The target was a coat protein from Paenibacillus.

Target sequence: MMRKSSKVVKSSRKVRSSNSSGGTGTKGSVRSSYSRAVFSTGILRRNPGTNFALVDLVNLGYANALRMTVQVFDWSSGLPVALTLTPCNTTKCFVSLAPGTSNFIYADVSSVQYKYEVRISRSTANRNVILNVFGLSQEPLTPQTGNNVLQHALVRIR

Starting minibinder sequence: GKIYTKEEVQEKFGDKAKEIMKENAKTPNEMYIKITKHLKSQGVILADGEPLDDMAEIMIDKYYAEVVEPILKQ

A model of the two together, with the target as the first chain:
Amino acid sequence: MMRKSSKVVKSSRKVRSSNSSGGTGTKGSVRSSYSRAVFSTGILRRNPGTNFALVDLVNLGYANALRMTVQVFDWSSGLPVALTLTPCNTTKCFVSLAPGTSNFIYADVSSVQYKYEVRISRSTANRNVILNVFGLSQEPLTPQTGNNVLQHALVRIR
Amino acid sequence: GKIYTKEEVQEKFGDKAKEIMKENAKTPNEMYIKITKHLKSQGVILADGEPLDDMAEIMIDKYYAEVVEPILKQ
């Protein structure tokens, strides 16, 4: 009997080259490549007490902003339905977080019937980040069993 | 629509994206929305089949890394 250890590893650093030539004859080709990865909680069965799916993040860096995008999908129909996120008021929320600061992004999931997913896109070049996902009750915002995914349990899907 | 690589999008639409980013410097989500909308209006299709909003994220990351962050470190 074998226990399958599933680990999605994208371990190679990718450098994308850009041959830049401006439409007006501008010179100065700067080869710059930025790898982004998408992480997922997987599909979470909604605990009935879970009203918010919240991403807590900390930029532990000293100099550079942490840029990331969050999406939350209601999968209850078997197809992904994107939910609106706070603070962006859009279904895909792009944020920039200054060094040494924390913030959070969340969706109201109280209307999700069965199951949902949180996806986070970020650059892989900066590893100085803390990123956790919590399923929270309403007041007093208590983490709900089965709906919390800590950073090490996020799965890279892209 | 016309098919582009990510590099070709940066080449052809990078100046317009920089303009949008400058106009929306305090609201990163607006940068993202407006760049995505512009690429869509121009009929851009990515060769690798990825969504245009993922391309907008890449363009913003490059702008911050190459333009904004070096200035802040001075």
């Amino acid at each position: 009997m074998m226990r399958k250890s599933s680990k999605v590893v994208k371990s190679s650093r990718k450098v994308r080259s850009s041959n830049s030539s401006g439409g007006t004859g501008t010179k100065g080709s700067v080869r710059s490549s930025y790898s982004r990865a998408v992480f997922s909680t997987g599909i979470l069965r909604r605990n009935p007490g879970t009203n918010f799916a919240l991403v807590d993040l900390v930029n532990l860096g000293y100099a550079n902003a942490l840029r990331m995008t969050v999406q939350v999908f209601d999968w209850s129909s078997g197809l992904p339905v994107a939910l609106t996120l706070t603070p962006c008021n859009t279904t895909k929320c792009f944020v920039s977080l200054a060094p040494g600061t924390s913030n959070f992004i969340y969706a109201d999931v109280s209307s999700v019937q069965y199951k949902y997913e949180v996806r986070i896109s970020r650059s892989t070049a900066n590893r100085n980040v803390i990123l956790n996902v919590f399923g929270l009750s309403q007041e007093p915002l208590t983490p709900q069993t089965g709906n919390n995914v800590l950073q090490h349990a996020l799965v890279r899907i892209r | 629509g016309k098919i582009y690589t990510k590099e070709e999008v940066q080449e052809k639409f990078g100046d317009k994206a920089k303009e949008i980013m400058k106009e929306n410097a305090k609201t990163p989500n607006e940068m993202y929305i407006k760049i995505t909308k512009h690429l869509k209006s121009q009929g851009v299709i990515l060769a690798d089949g990825e969504p245009l909003d993922d391309m907008a994220e890449i363009m913003i990351d490059k702008y911050y890394a190459e333009v904004v962050e070096p200035i802040l470190k001075q």

All structures and effects on binding described here were computed, and none was measured in an experiment.

## Round 1: I60M/E69W

I60M/E69W altered two residues in binder helix 3. The starting design had no reliable placement on the target, so neither had assignable contacts. Placed in that design, the pair shifted predicted binding unfavorably. The placement stayed uncertain, and the starting design remained the running best.

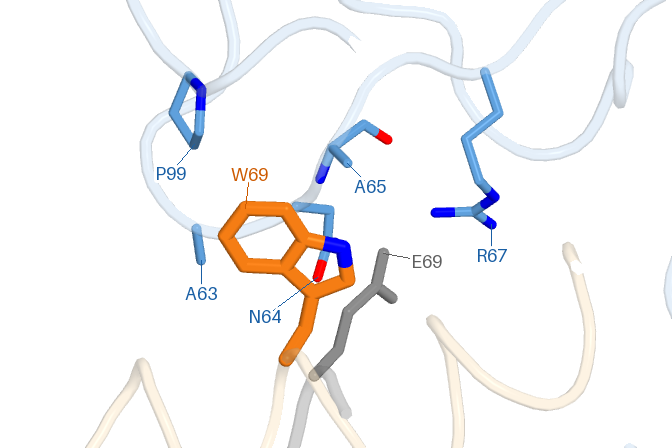
E69W is shown with target N64, A65 and R67, with the old side chain gray, the new one orange and target residues blue. In every panel, a dashed line is a polar contact in that particular model; the description keeps to bonds found in a majority of the models.

## Round 2: P28Q/Y64L

P28Q/Y64L replaced a rigid proline in helix 2 with glutamine and an aromatic ring in helix 3 with leucine, at positions without established partners. This binder was predicted to bind more loosely and was dropped. No dependable contacts emerged to explain why.

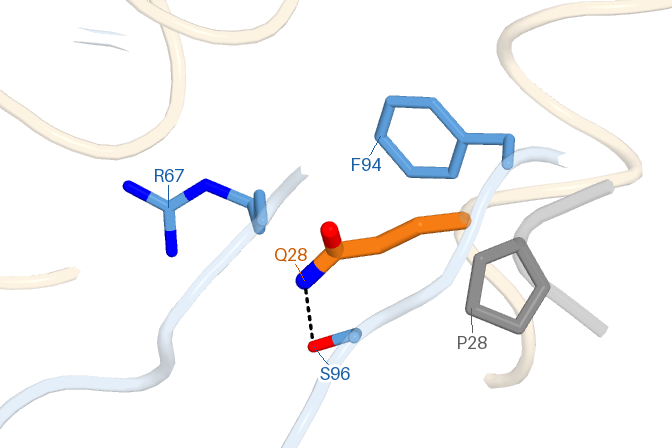
P28Q is shown with target R67, F94 and S96.

## Round 3: I58M

I58M exchanged a branched side chain in helix 3, its contacts unknown, for a more flexible hydrophobic one. With it, the target was expected to be held about equally tightly. Docking remained unresolved, and the running best stood.

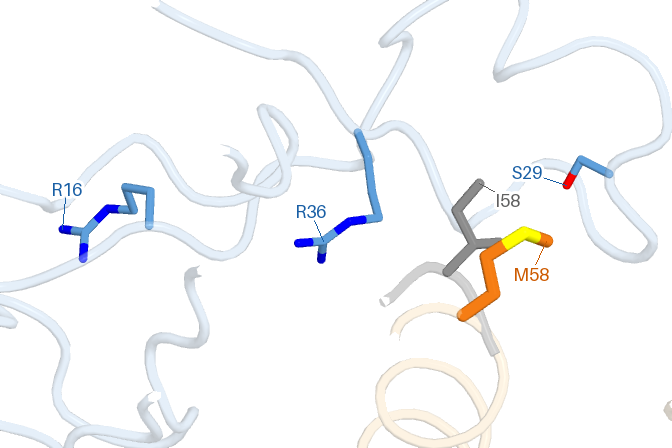
I58M is shown with target R16, S29 and R36.

## Round 4: N29W/P51Q

N29W/P51Q put a bulky ring into helix 2 and removed a loop proline, neither original residue having a defined partner. The modeling classed the pair as affinity-reducing, and it was discarded. Without a settled pose, the cause was unclear.

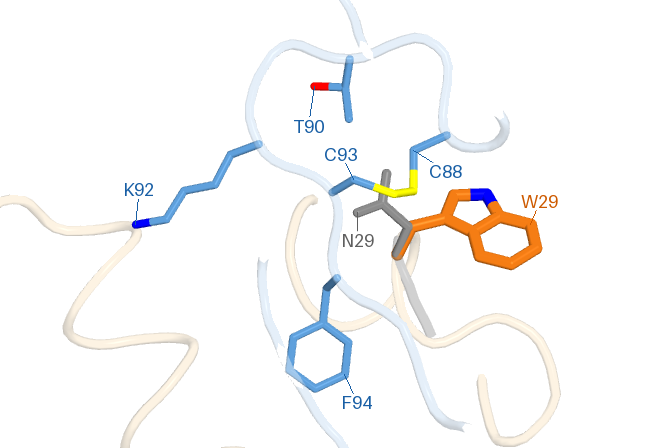
N29W is shown with target C88, T90, K92 and F94.

## Round 5: N29Q/Y32F

N29Q/Y32F lengthened an amide side chain and removed a ring hydroxyl in helix 2, where contacts were still undefined. The binder was predicted to bind much as before. It found no convincing placement, and the pair was not kept.

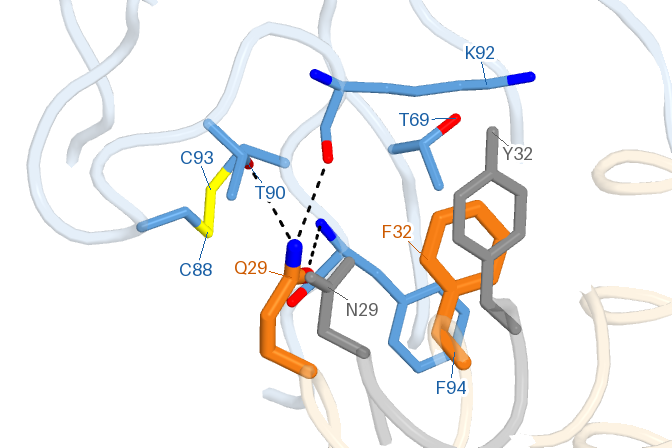
N29Q/Y32F is shown with target T69, T90, K92 and F94.

## Round 6: E11V

E11V replaced a helix 1 glutamate, which had no known partner, with a small hydrophobic residue. Against the target, the modeled variant performed on par with the running best. Its position remained uncertain, and it was set aside.

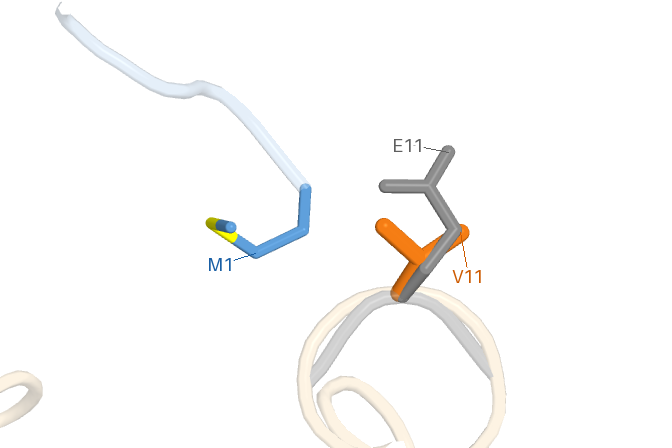
E11V is shown with target M1, with the old binder overlaid on the new pose.

## Round 7: E50Q/E66N

E50Q/E66N neutralized two acids without assigned contacts, one in a loop and one in helix 3. Placed in the running best, the pair left predicted binding about where it was. No trustworthy interface appeared, and both glutamates stayed.

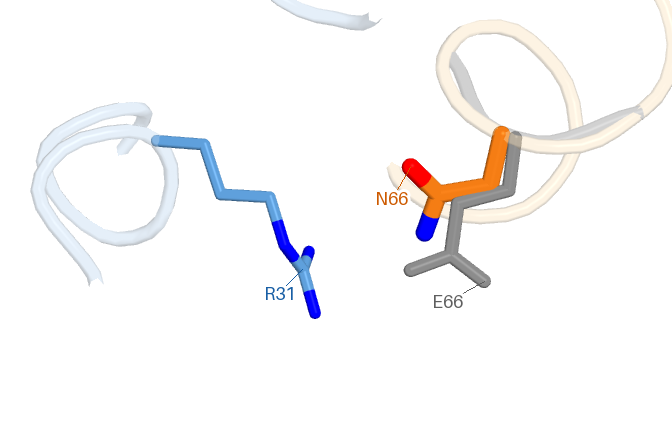
E66N is shown with target R31, with the old binder overlaid on the new pose.

## Round 8: N29Y/E69V

N29Y/E69V introduced an aromatic ring in helix 2 and a valine in helix 3, again without known contacts to compare. The variant was predicted to bind more loosely and was rejected. Its pose was unresolved. Both positions had figured in earlier setbacks, so either could have been responsible.

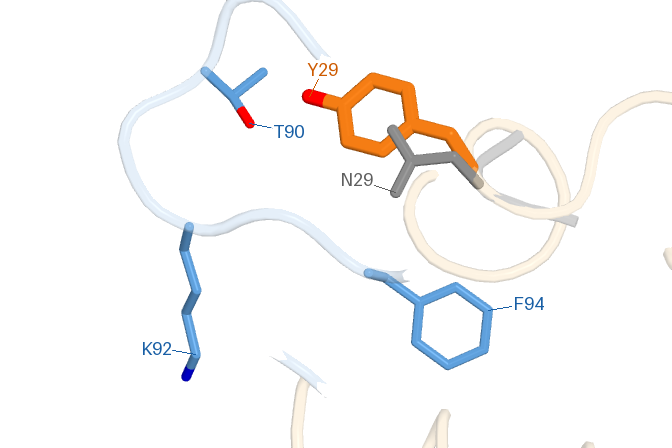
N29Y is shown with target T90, K92 and F94, with the old binder overlaid on the new pose.

## Round 9: E7V

E7V removed a helix 1 charge that had no identified partner. Had it been adopted, the target would have been held about as tightly, according to the prediction. The binder still lacked a clear docking site.

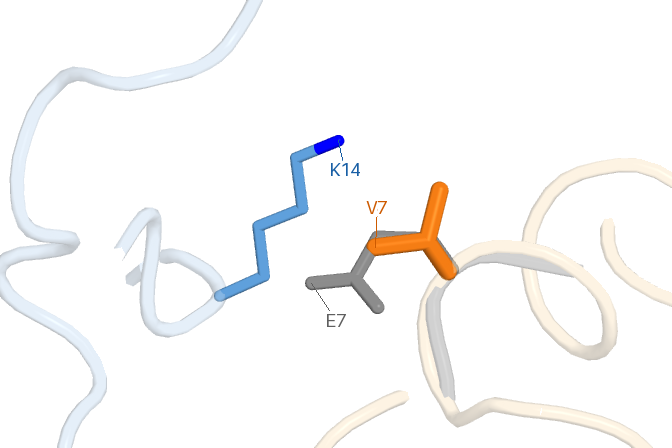
E7V is shown with target K14, with the old binder overlaid on the new pose.

## Round 10: E7K/K73A

E7K/K73A reversed that same charge and trimmed a helix 3 lysine whose contacts were equally unknown. The pair was computed to be roughly affinity-neutral. Docking stayed ambiguous, and the starting design was still the running best.

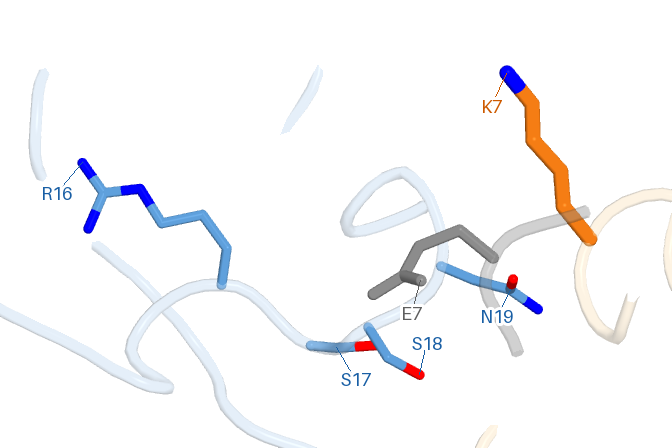
E7K is shown with target R16, S17, S18 and N19.

## Round 11: Y32F

Y32F, this time alone, removed the hydroxyl from a helix 2 tyrosine with no assignable contacts. The binder was now predicted to bind the target far more readily, and it became the running best.

A defined pose appeared, with binder F32 resting against target K92 and F94. A lysine's hydrocarbon stem and a phenyl ring offer a nonpolar surface, where burying a hydroxyl may have been costly. Since the same substitution brought no gain in round 5, N29Q had apparently canceled its benefit.

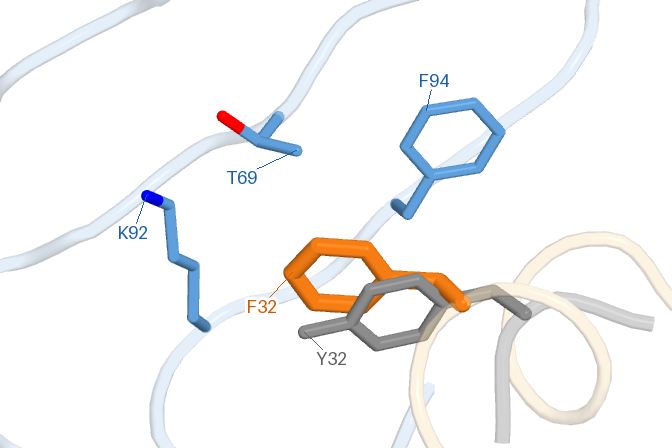
Y32F is shown with target T69, K92 and F94.

## Round 12: D54T/K62L

D54T/K62L changed helix 3, where binder D54 formed salt bridges with target K92 and R158, and binder K62 grazed target Y34. The modeled variant performed on par with the running best and was not kept.

In a shifted pose, T54 only brushed target R36, while L62 lay against target V30, S33 and Y34. The new packing may have offset the lost salt bridges.

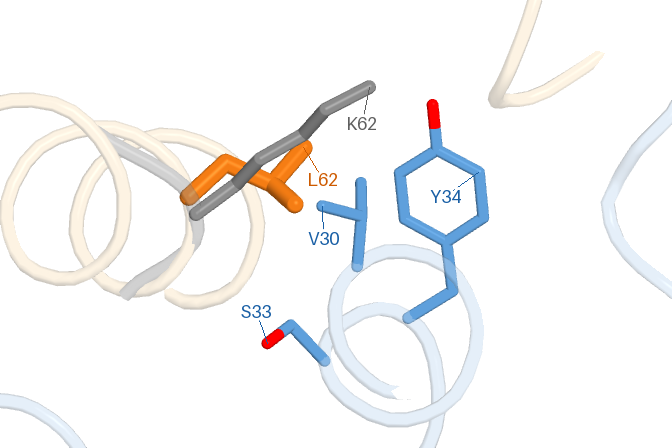
K62L is shown with target V30, S33 and Y34, with the old binder overlaid on the new pose.

## Round 13: K6P/I33Q

K6P/I33Q replaced a helix 1 lysine that had no persistent contact and a helix 2 isoleucine that just reached target T90. The pair produced a large favorable shift in predicted binding and was carried forward.

Binder Q33 packed against target T90 and hydrogen-bonded to the backbone of target K92, which an isoleucine side chain cannot do. The pose also moved, bringing binder P6 against target R31 and binder E7 against target S29 and V30, with a hydrogen bond to the latter's backbone. Either set of contacts could have supplied the gain.

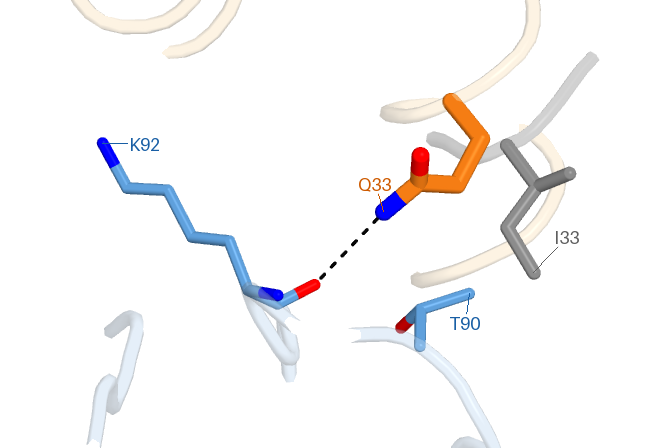
I33Q is shown with target T90 and K92.

## Round 14: D53F

D53F put an aromatic ring in place of a helix 3 aspartate that lay against target K92 and formed a salt bridge with it. This binder was predicted to bind far more loosely and was discarded.

F53 still touched the lysine but could not pair with its charge, the likely reason for the loss. As the pose shifted, binder E57 gained a hydrogen bond to target T69, while binder E7 and E50 lost contacts along target S29 to R31.

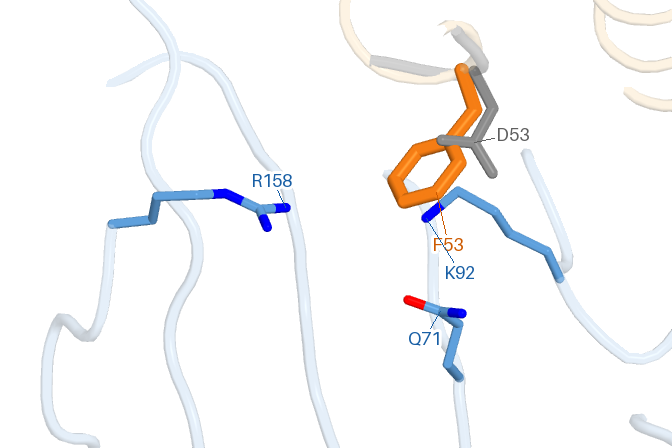
D53F is shown with target Q71, K92 and R158.

## Round 15: P6K/A65N

P6K/A65N restored lysine where binder P6 had leaned on target R31, and replaced a helix 3 alanine that skimmed target Y34. With both adopted, the target was expected to be held more tightly, making this the running best.

K6 had no lasting partner and N65 only grazed target N64, so their own contacts explained little. The gain may have come from a changed pose: binder E7 left target S29 and V30, while binder F32 and E57 engaged target T69 and binder E50 met target R158. The helix 1 contacts from round 13 thus seemed dispensable.

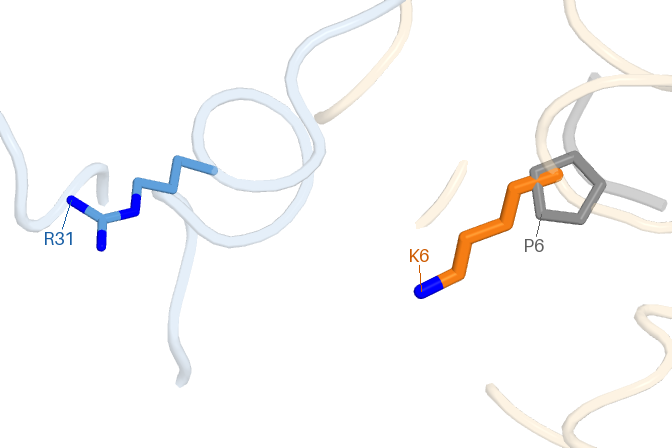
P6K is shown with target R31.

## Round 16: P28F/I60W

P28F/I60W enlarged two binder residues that both sat against target F94: P28 in helix 2, which also touched target S96, and I60 in helix 3. The modeling classed the pair as strongly affinity-reducing, and it was rejected.

The binder lost its defined placement. Larger rings may have overcrowded the space around target F94, though neither substitution was tested alone.

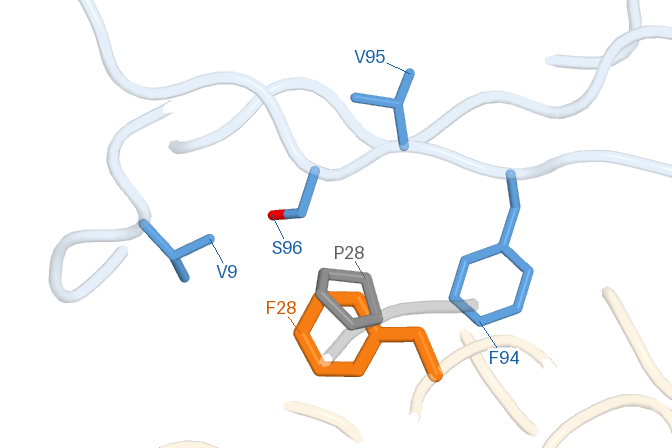
P28F is shown with target F94, V95 and S96.

## Round 17: D53N

D53N kept the approximate shape of the aspartate salt-bridged to target K92 but removed its charge. The binder was now predicted to bind less readily, so D53 stayed.

N53 still lay against that lysine, with a hydrogen bond replacing the salt bridge. Binder N65 and E69 gained polar contacts with target R67, while binder Y64 lost its hold on target A65 and S96. Together with round 14, this suggested that the charge mattered and an amide only partly replaced it.

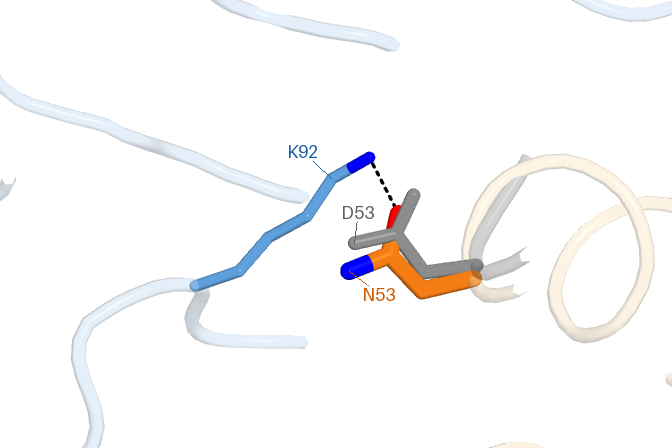
D53N is shown with target K92.

## Round 18: N29H/D53Y

N29H/D53Y placed rings at two polar positions. Binder N29 had touched target C88 and hydrogen-bonded to target T90 and the F94 backbone, while binder D53 paired with target K92. The modeled variant performed far worse than the running best and was dropped.

No reliable pose remained. Losing the aspartate's charge probably contributed, as before, but the histidine's share could not be separated.

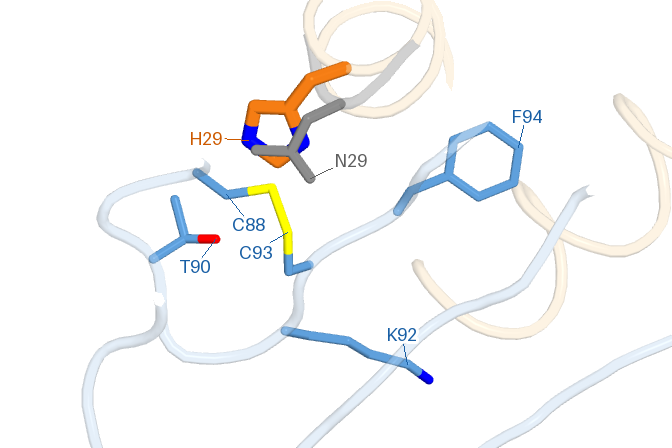
N29H is shown with target C88, T90, K92 and F94.

## What the predictions favored

The best design overall came from round 15. It differed from the start by Y32F/I33Q/A65N and was predicted to bind far better, through a well-defined interface.

Final sequence: GKIYTKEEVQEKFGDKAKEIMKENAKTPNEMFQKITKHLKSQGVILADGEPLDDMAEIMIDKYYNEVVEPILKQ

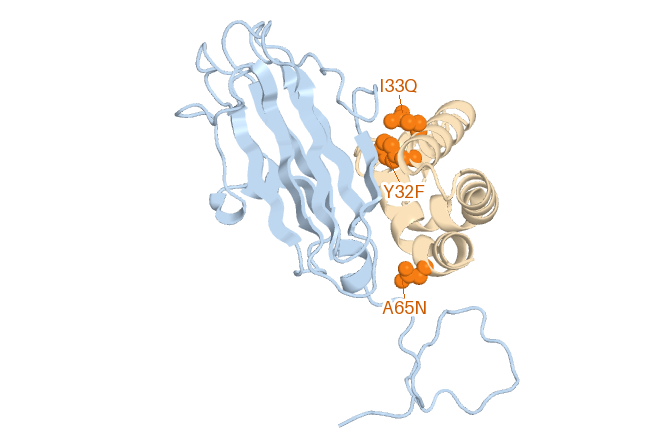
The final complex is shown with the target pale blue, the binder pale orange and the side chains of Y32F/I33Q/A65N as orange spheres.

The predictions favored close nonpolar packing around target F94, supplied by binder P28, F32 and I60. Phenylalanine in place of tyrosine at position 32 was the only gain traced to a single substitution. Beside this patch, the amides of binder N29 and Q33 engaged target T90 and the backbone of the neighboring strand, and position 29 appeared to need the shorter reach of asparagine.

The target's surrounding positive charges suited an acidic face on helix 3. Binder D53 paired with target K92, binder D54 with target K92 and R158, binder E57 with target R36 and K92, and binder D61 with target R36 and R67. Of these, D53 had the strongest support, whereas D54 could be exchanged alongside K62L at little predicted cost. Binder E50 and P51 added packing against target R158, and binder Y64 lay against target A65 and R67 while hydrogen-bonding to target S96.

The predictions argued against removing the charge at binder position 53 or lengthening N29 to glutamine. With less certainty, because those substitutions came in pairs, they also disfavored bulky rings at positions 28, 29 and 60.